Substitutions in a minibinder against a DUF5678 domain-containing protein

The target was a bacterial DUF5678 domain-containing protein, or possibly one domain of it.

Target sequence: MLEKEFKYFVEHQQELVKKYEGKFIVLVEEELVGVYDTIEIAYTKSVEKYEPGTFFIQKCLPGKEAYTQTFNSRVIFA

Starting minibinder, 77 residues: SLREVARRAAEFIRYMVEVSEEKGMSPPALFSVDGIPLIVEIEIRPDMPDRLTIEPVGNISEEDARELLRLLEERLQ

This is the structural model for those sequences.
Amino acid sequence: MLEKEFKYFVEHQQELVKKYEGKFIVLVEEELVGVYDTIEIAYTKSVEKYEPGTFFIQKCLPGKEAYTQTFNSRVIFA
Amino acid sequence: SLREVARRAAEFIRYMVEVSEEKGMSPPALFSVDGIPLIVEIEIRPDMPDRLTIEPVGNISEEDARELLRLLEERLQ
Repeated sequence: MLEKEFKYFVEHQQELVKKYEGKFIVLVEEELVGVYDTIEIAYTKSVEKYEPGTFFIQKCLPGKEAYTQTFNSRVIFA
Repeated sequence: SLREVARRAAEFIRYMVEVSEEKGMSPPALFSVDGIPLIVEIEIRPDMPDRLTIEPVGNISEEDARELLRLLEERLQ
């Protein structure tokens, strides 16, 4: 389920951010199918063309912006 | 069912967390499970638990959204 799309973003993150920083991109399989200003517009436009569950919407930000990091998921989840 | 939605969503969110811990964060993303769109953000924090924000959106009742979040919390502990 959408692991391919998320992995594609992670693998190409620097390139995608260089072009689309701050935008919301829409990924289907391993293809960029749309770029939008807000997550709401990205969702609305994507459901017009694709079945829910087949597209992944991702804000393009650098992975390194959050270098205040730890690895501790044992306490609390959302 | 919301239980199956929670199971599938938690599985993918757990994968996103594992990858995000390697890369430092996951900016907000949206994906759908059985027609229920979820917005997910993962913040990896130094010396503190990861912050995982999950928001069911779209045409879902508040009652169902609350139950879905409860089920997700149970699975993602």

All structures and changes in binding described here were predicted by computation, and none was measured.

The first design combined A29N and M48G. Binder A29, in the first strand, rested against target F56, while the loop residue M48 had no lasting contact with the target. The variant was predicted to bind far more loosely than the starting design, which remained the reference. No reliable pose emerged. A larger, polar side chain may have fitted poorly against F56, but this pair alone could not show which substitution was responsible.

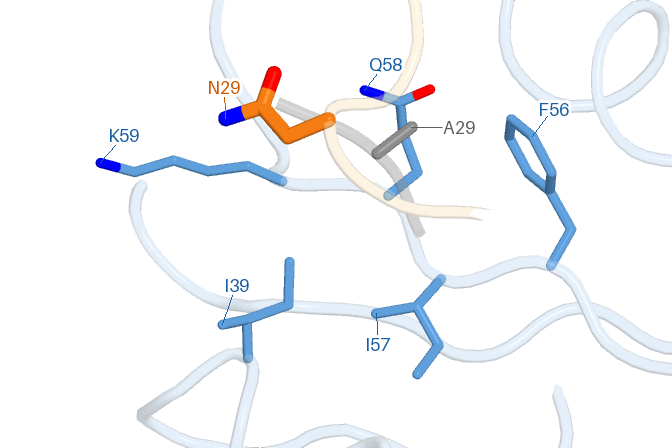
A29N laid onto the reference pose, with the old side chain in gray, the new one in orange and target I39, F56, I57, Q58 and K59 in blue. The close-ups each come from a single predicted structure, whose polar contacts are dashed; the discussion ignores those that don't recur across predictions.

I44P changed a binder loop residue that made no consistent contact with the target. The predicted outcome was a large loss of affinity, and the binder could not be placed with confidence. Proline restricts the backbone and removes an amide hydrogen, so it may have distorted the binder's own fold.

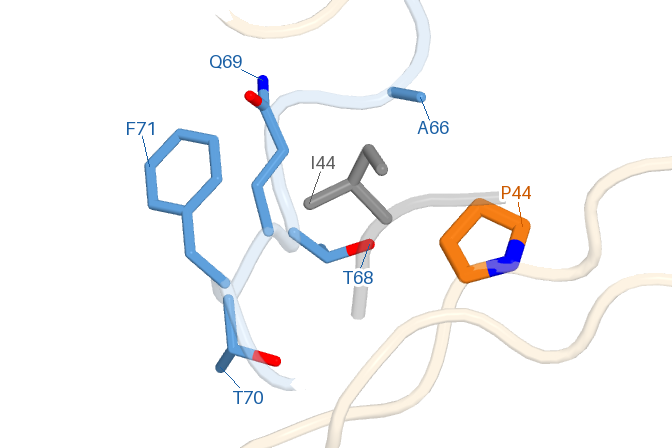
I44P laid onto the reference pose, with target A66, T68, Q69, T70 and F71.

I39E altered the binder's second strand, where I39 lay against the target's own I39. In silico, it looked like a wash, and it was not kept. The pose shifted, and the glutamate still touched target I39 while sitting near the like charge of target E40. Its methylene groups may have supplied enough of the original packing.

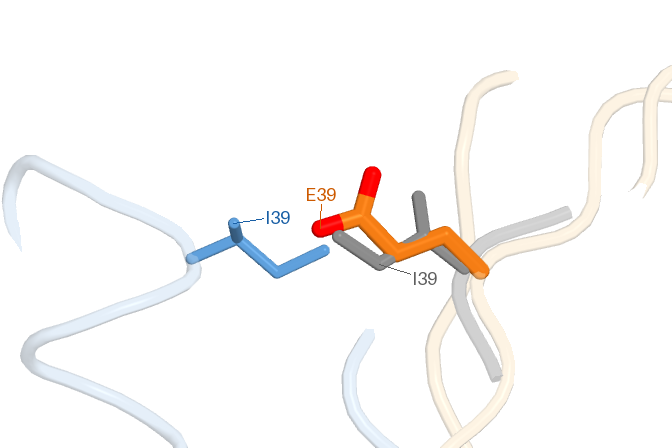
Binder I39E beside target I39.

D50V replaced a binder loop aspartate that had no steady partner on the target. With valine there, the modelled binder became neither appreciably tighter nor weaker, and the reference stood. V50 grazed target F77 and A78 in a shifted pose. Binder R51 gained contact with target I76, and binder P27 exchanged its packing against target K59 for target F9. These changes apparently added up to little.

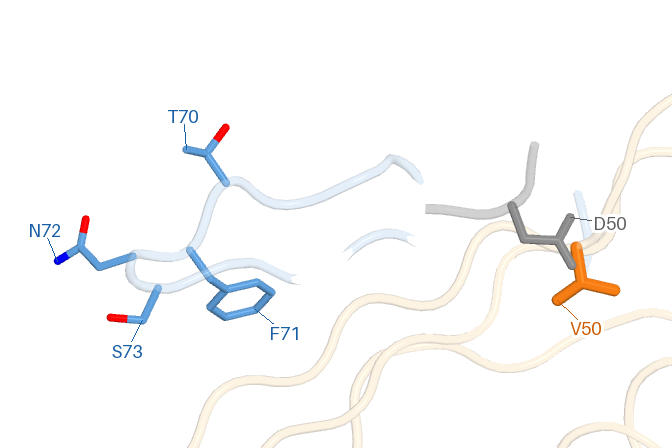
D50V with target T70, F71, N72 and S73.

The next design paired L30I with I44V. Binder L30, in the first strand, nestled against target I39, Y43 and I57 and shared a backbone hydrogen bond with I57; binder I44 had no stable contact. This form was predicted to perform far worse than the reference, and its pose was uncertain. Isoleucine branches closer to the backbone than leucine and might have fitted that hydrophobic patch badly, although I44V could also have contributed.

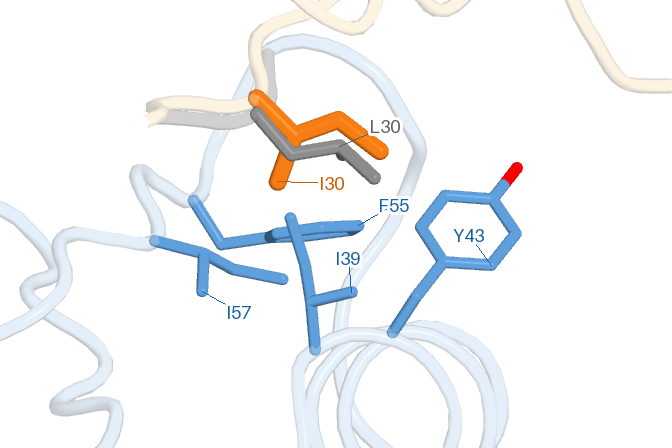
L30I with target I39, Y43, F55 and I57.

A29Y and D50Y put tyrosines at the binder alanine facing target F56 and at the loop aspartate that lacked a regular contact. The interface was predicted to become much weaker. There was no dependable pose to inspect. Crowding by a bulky ring at position 29 was a plausible cause, but neither tyrosine was tried alone.

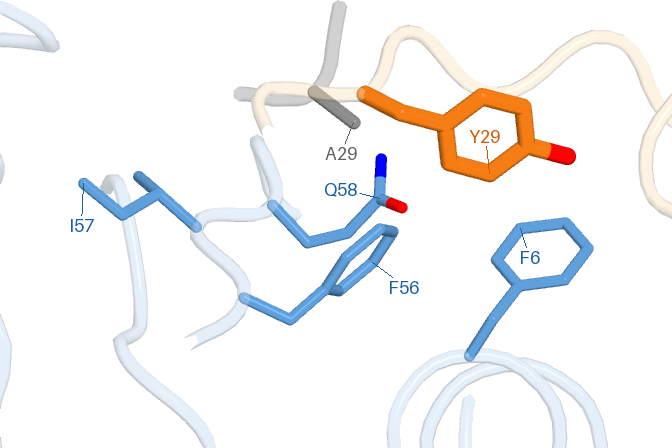
A29Y laid onto the reference pose, with target F6, F56, I57 and Q58.

Y15E and E21M both fell in the binder's first helix. Y15 leaned on target E3 and F6, whereas E21 had no persistent contact. The prediction was for looser binding than the reference, with no trustworthy pose. Glutamate at position 15 would have removed an aromatic partner for F6 and brought a negative charge toward E3, which might explain the loss, though the effect of E21M was not separated.

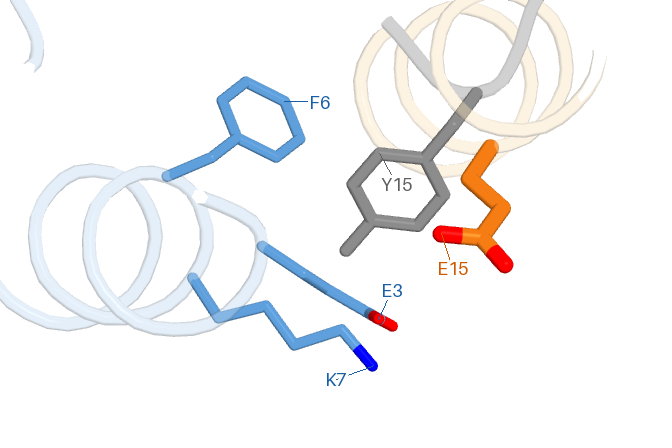
Y15E with target E3, F6 and K7.

K23R and E73R introduced an arginine into each of the binder's first and second helices. K23 touched target V10, and E73 had no steady contact. The predicted outcome was a gain of affinity, and this design became the reference, with both substitutions carried forward. The pose shifted, but R23 still met V10 and R73 found no lasting partner. These contacts did not explain the gain or show which arginine mattered.

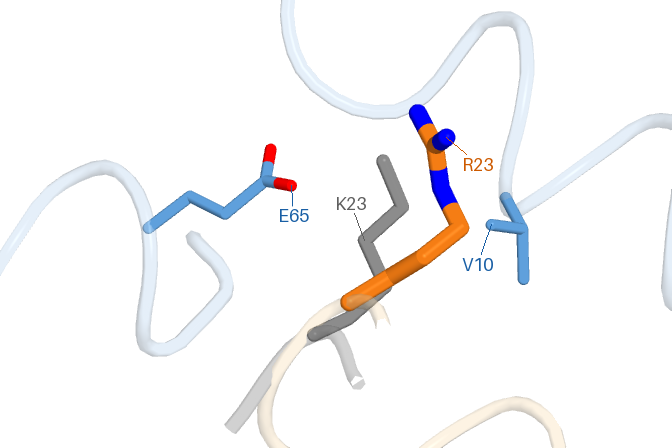
K23R with target V10 and E65.

G24S added a side chain to a binder loop glycine that only brushed target K64. By computation it looked like a downgrade, and it was dropped. S24 held no stable contact, although binder I54 and R73 both reached target F77. Glycine just after a helix often adopts backbone angles unfavorable to other residues, so serine may have strained the turn.

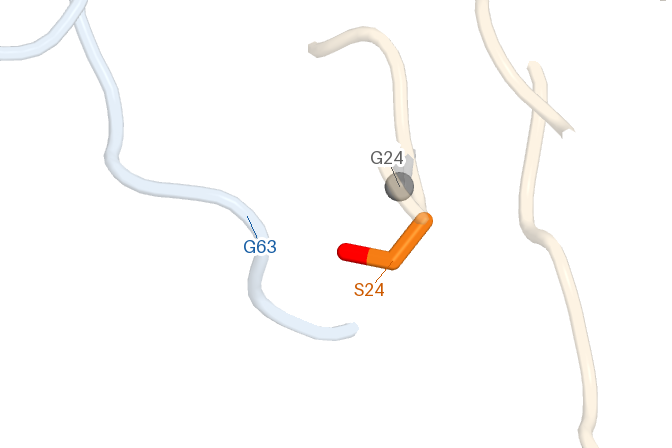
G24S near target G63, with the old binder laid onto the new pose.

F12I was combined with A29R. Binder F12, in the first helix, sat among target M1, L2, E3 and F56, and binder A29 now touched target Q58 as well as F56. Once both were introduced, the design became a far weaker binder in the prediction, with no reliable placement. Losing the aromatic ring, forcing a long charged side chain into position 29, or both could have disrupted the packing around F56.

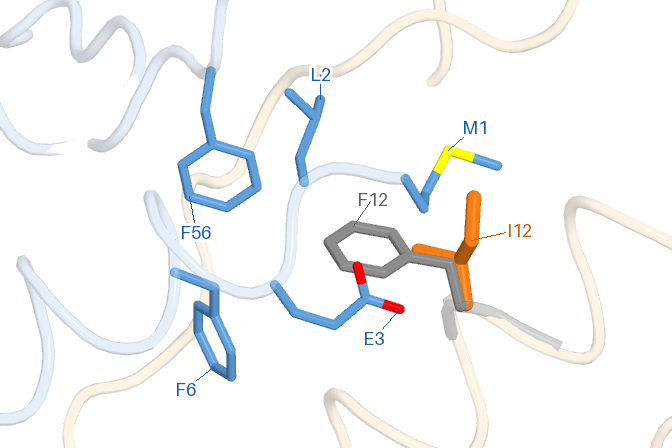
F12I laid onto the reference pose, with target M1, L2, E3, F6 and F56.

P28E changed the binder loop residue just before the first strand. The backbone of P28 hydrogen-bonded to target Q58 and to the backbone of target K59, and the residue also packed against K59. The glutamate form was expected to perform far worse than the reference. E28 kept those interactions and added target F24, but the pose moved. Binder P27 lost its hydrogen bond to Q58 and its packing with target K59 and L61, while binder M25 settled against target F9, V10 and Q13. The rigid proline had probably helped position the neighboring residues.

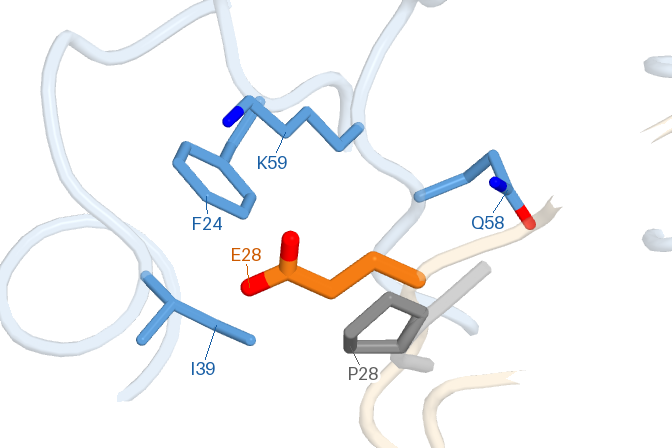
P28E with target F24, I39, Q58 and K59.

T53R changed a threonine in the binder's third strand that had no regular contact with the target. The interface was computed to become stronger, and T53R joined K23R and E73R in the reference. The only new feature was that R53 lay near target R74. Like charges would ordinarily repel, so the contacts left this gain unexplained.

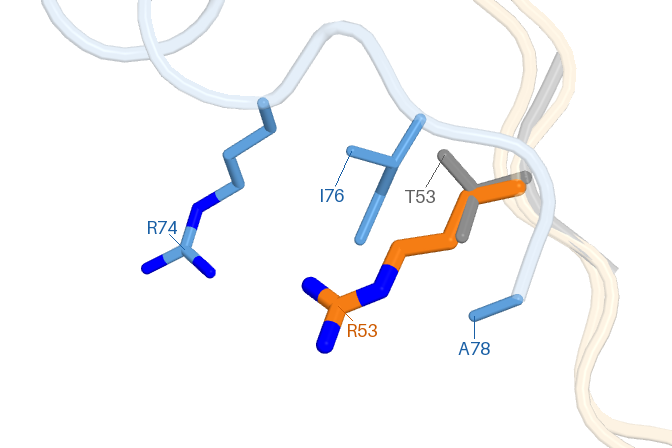
T53R with target R74, I76 and A78, the old binder laid onto the new pose.

D50P returned to the binder loop aspartate, which still had no steady target contact. The variant was predicted to bind more tightly than the reference and replaced it. P50 made no lasting contact either. Since valine had been neutral here on the starting design, removal of the charge seemed an insufficient explanation, and proline may instead have steadied a favorable loop shape.

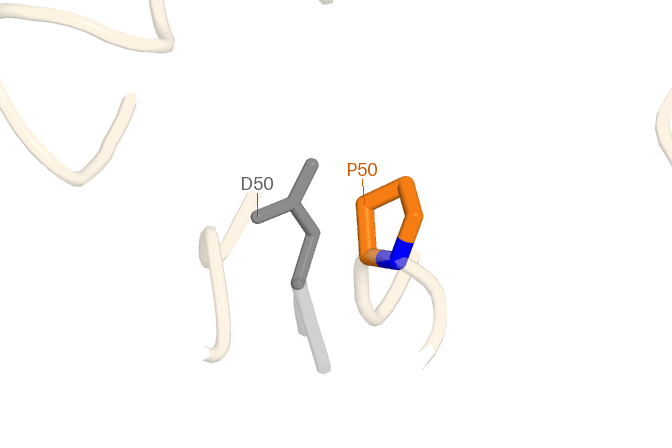
D50P, with no target residue close enough to be drawn.

P28E was then made on the updated reference, where binder P28 retained its backbone hydrogen bonds to target Q58 and K59 and its packing against K59. A large loss of affinity was predicted. E28 preserved these contacts, touched target F24 and formed a salt bridge with K59. In the shifted pose, binder M16 gained target F56, and binder M25 left target K64 for F6 and F9. Binder R23 lost the hydrogen bonds that it made in the reference to target Q13 and the K64 backbone. The salt bridge apparently could not compensate for this rearrangement.

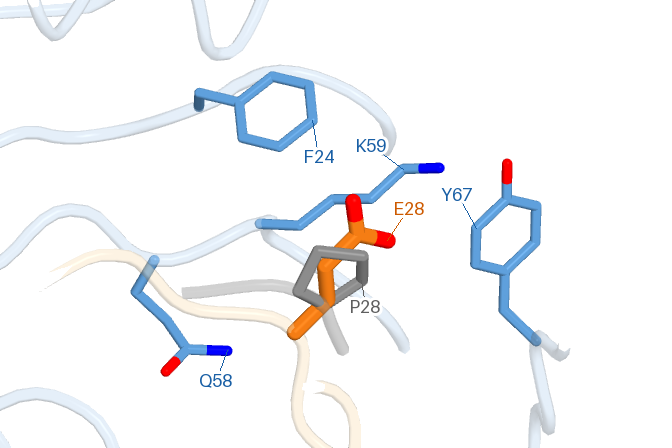
P28E with target F24, Q58, K59 and Y67, the old binder laid onto the new pose.

Another design combined P28E with I44V. Binder P28 engaged target Q58 and K59 as before, and binder I44 now lightly touched target K64. In silico, this looked like a major downgrade. E28 kept the local contacts, V44 had no steady ones, and the pose moved again. Binder R23 lost its bonds to target Q13 and K64, and binder M25 traded target G63 for F9 and V10. The resemblance to P28E alone suggested that losing the proline was enough, and I44V offered no evident rescue.

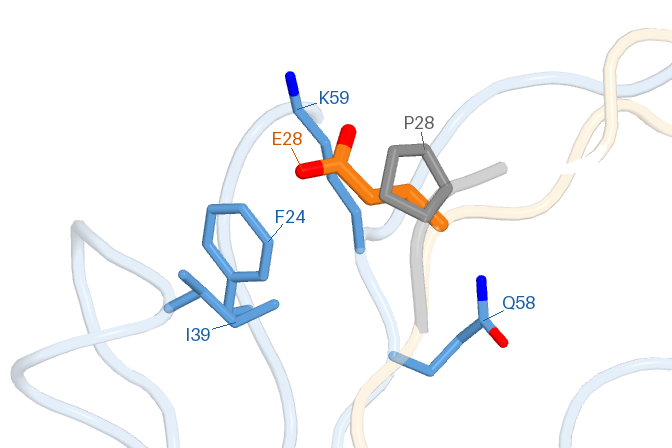
P28E with target F24, I39, Q58 and K59.

Y15F removed the hydroxyl from binder Y15, which by then lay against target E3, F6 and K7. The modelled binder became neither noticeably tighter nor weaker, so the reference kept its tyrosine. F15 touched the same residues, suggesting that the ring supplied the useful packing and the hydroxyl added little.

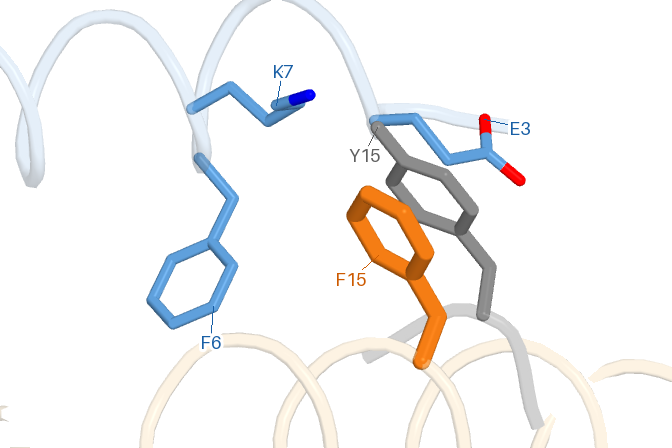
Y15F with target E3, F6 and K7.

P28L and A29N changed adjacent binder residues, the proline bonded to target Q58 and K59 and the alanine against target F56 and Q58. This form was predicted to perform far worse than the reference. Both new residues kept those contacts, but the pose shifted. Binder R23 again lost its bonds to target Q13 and K64, and binder M25 moved from target G63 to F6 and F9. A similar rearrangement with uncharged leucine hinted that proline's shape mattered, although A29N could also have caused the loss.

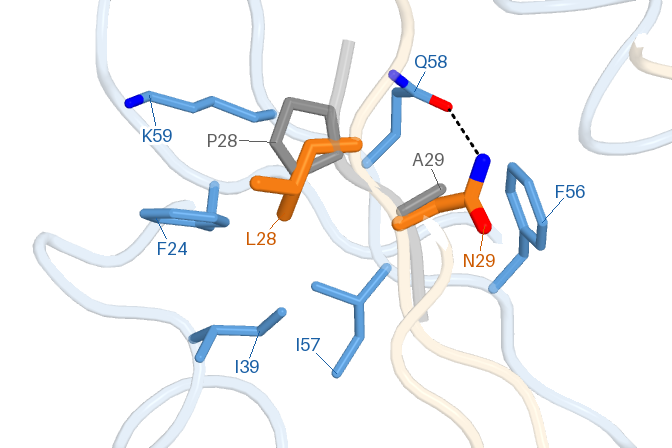
P28L and A29N with target F24, I39, F56, I57, Q58 and K59.

G58K replaced a binder loop glycine that had no persistent target contact. The interface was expected to become weaker, and the substitution was not kept. K58 found no steady partner. Elsewhere, binder R53 gained contact with target F71, while binder E43 lost a salt bridge to target K64. The effect was probably indirect, perhaps through an altered loop conformation.

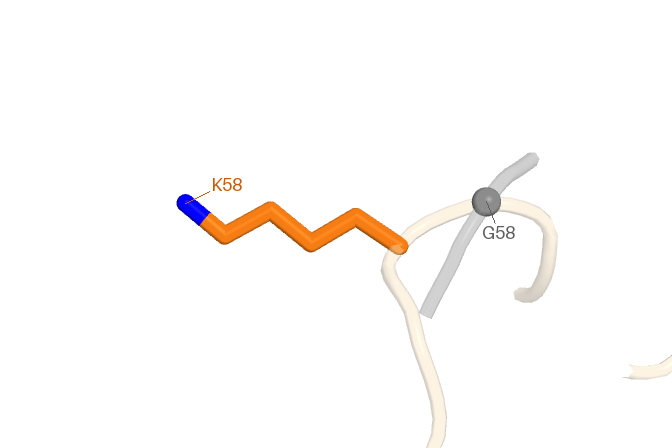
G58K, with no target residue near enough to be drawn.

A29N was also made alone, at the binder alanine resting on target F56 and Q58. Predicted binding was far looser than for the reference, and no pose could be assigned with confidence. Asparagine was therefore sufficient for a large computed loss in this background. Along with the paired tyrosine and arginine designs, this suggested that the site had little room for more than a methyl group.

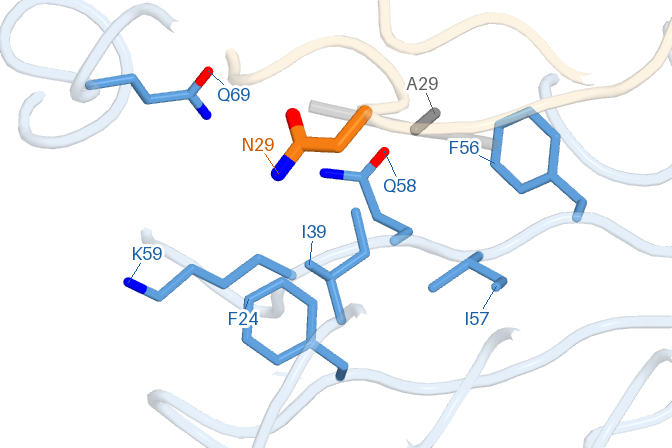
A29N with target F24, I39, F56, I57, Q58, K59 and Q69.

The best design overall carried K23R, D50P, T53R and E73R. It was predicted to bind far better than the starting design, and its interface was modelled with confidence.

Final sequence: SLREVARRAAEFIRYMVEVSEERGMSPPALFSVDGIPLIVEIEIRPDMPPRLRIEPVGNISEEDARELLRLLRERLQ

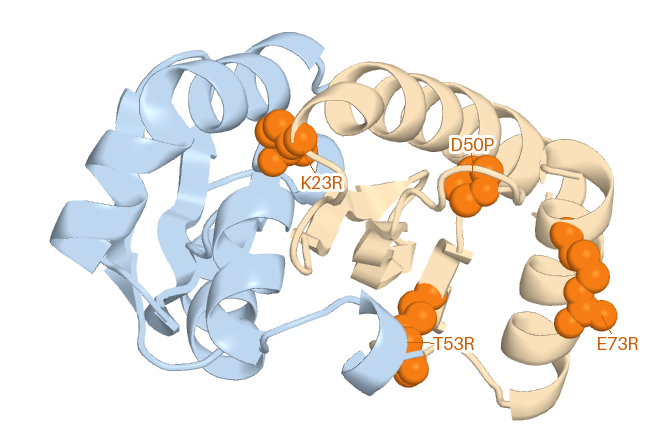
The final complex, with the target in pale blue, the binder in pale orange and side chains that differ from the start as orange spheres.

The predictions favored a binder that laid residues 27 to 30 along the target strand at I57, Q58 and K59 and held them through backbone hydrogen bonds. The preferred residues were proline at 28, a small alanine at 29 facing target F56 and, on the evidence of one paired design, leucine at 30 against target I39, Y43 and I57. The binder's first helix covered target M1, L2, E3, F6, K7, V10 and F56 with F12, Y15, M16 and V19. Aromatic rings appeared suitable at 12 and 15, with tyrosine and phenylalanine about equal at 15. Binder F31, S32, V33 and P37 added packing but were never varied, and position 39 tolerated glutamate. Polar contacts came from binder R23, bonded to target Q13 and the K64 backbone, and from binder E43, paired with target K64.

The predicted gains came from outside the central strand pairing: arginines at binder positions 23 and 73 together, arginine at 53 and proline at 50, none clearly explained by direct contacts. The predictions disfavored enlarging binder A29, replacing P28 even for a salt bridge, putting proline at 44, and replacing the loop glycines with serine at 24 or lysine at 58.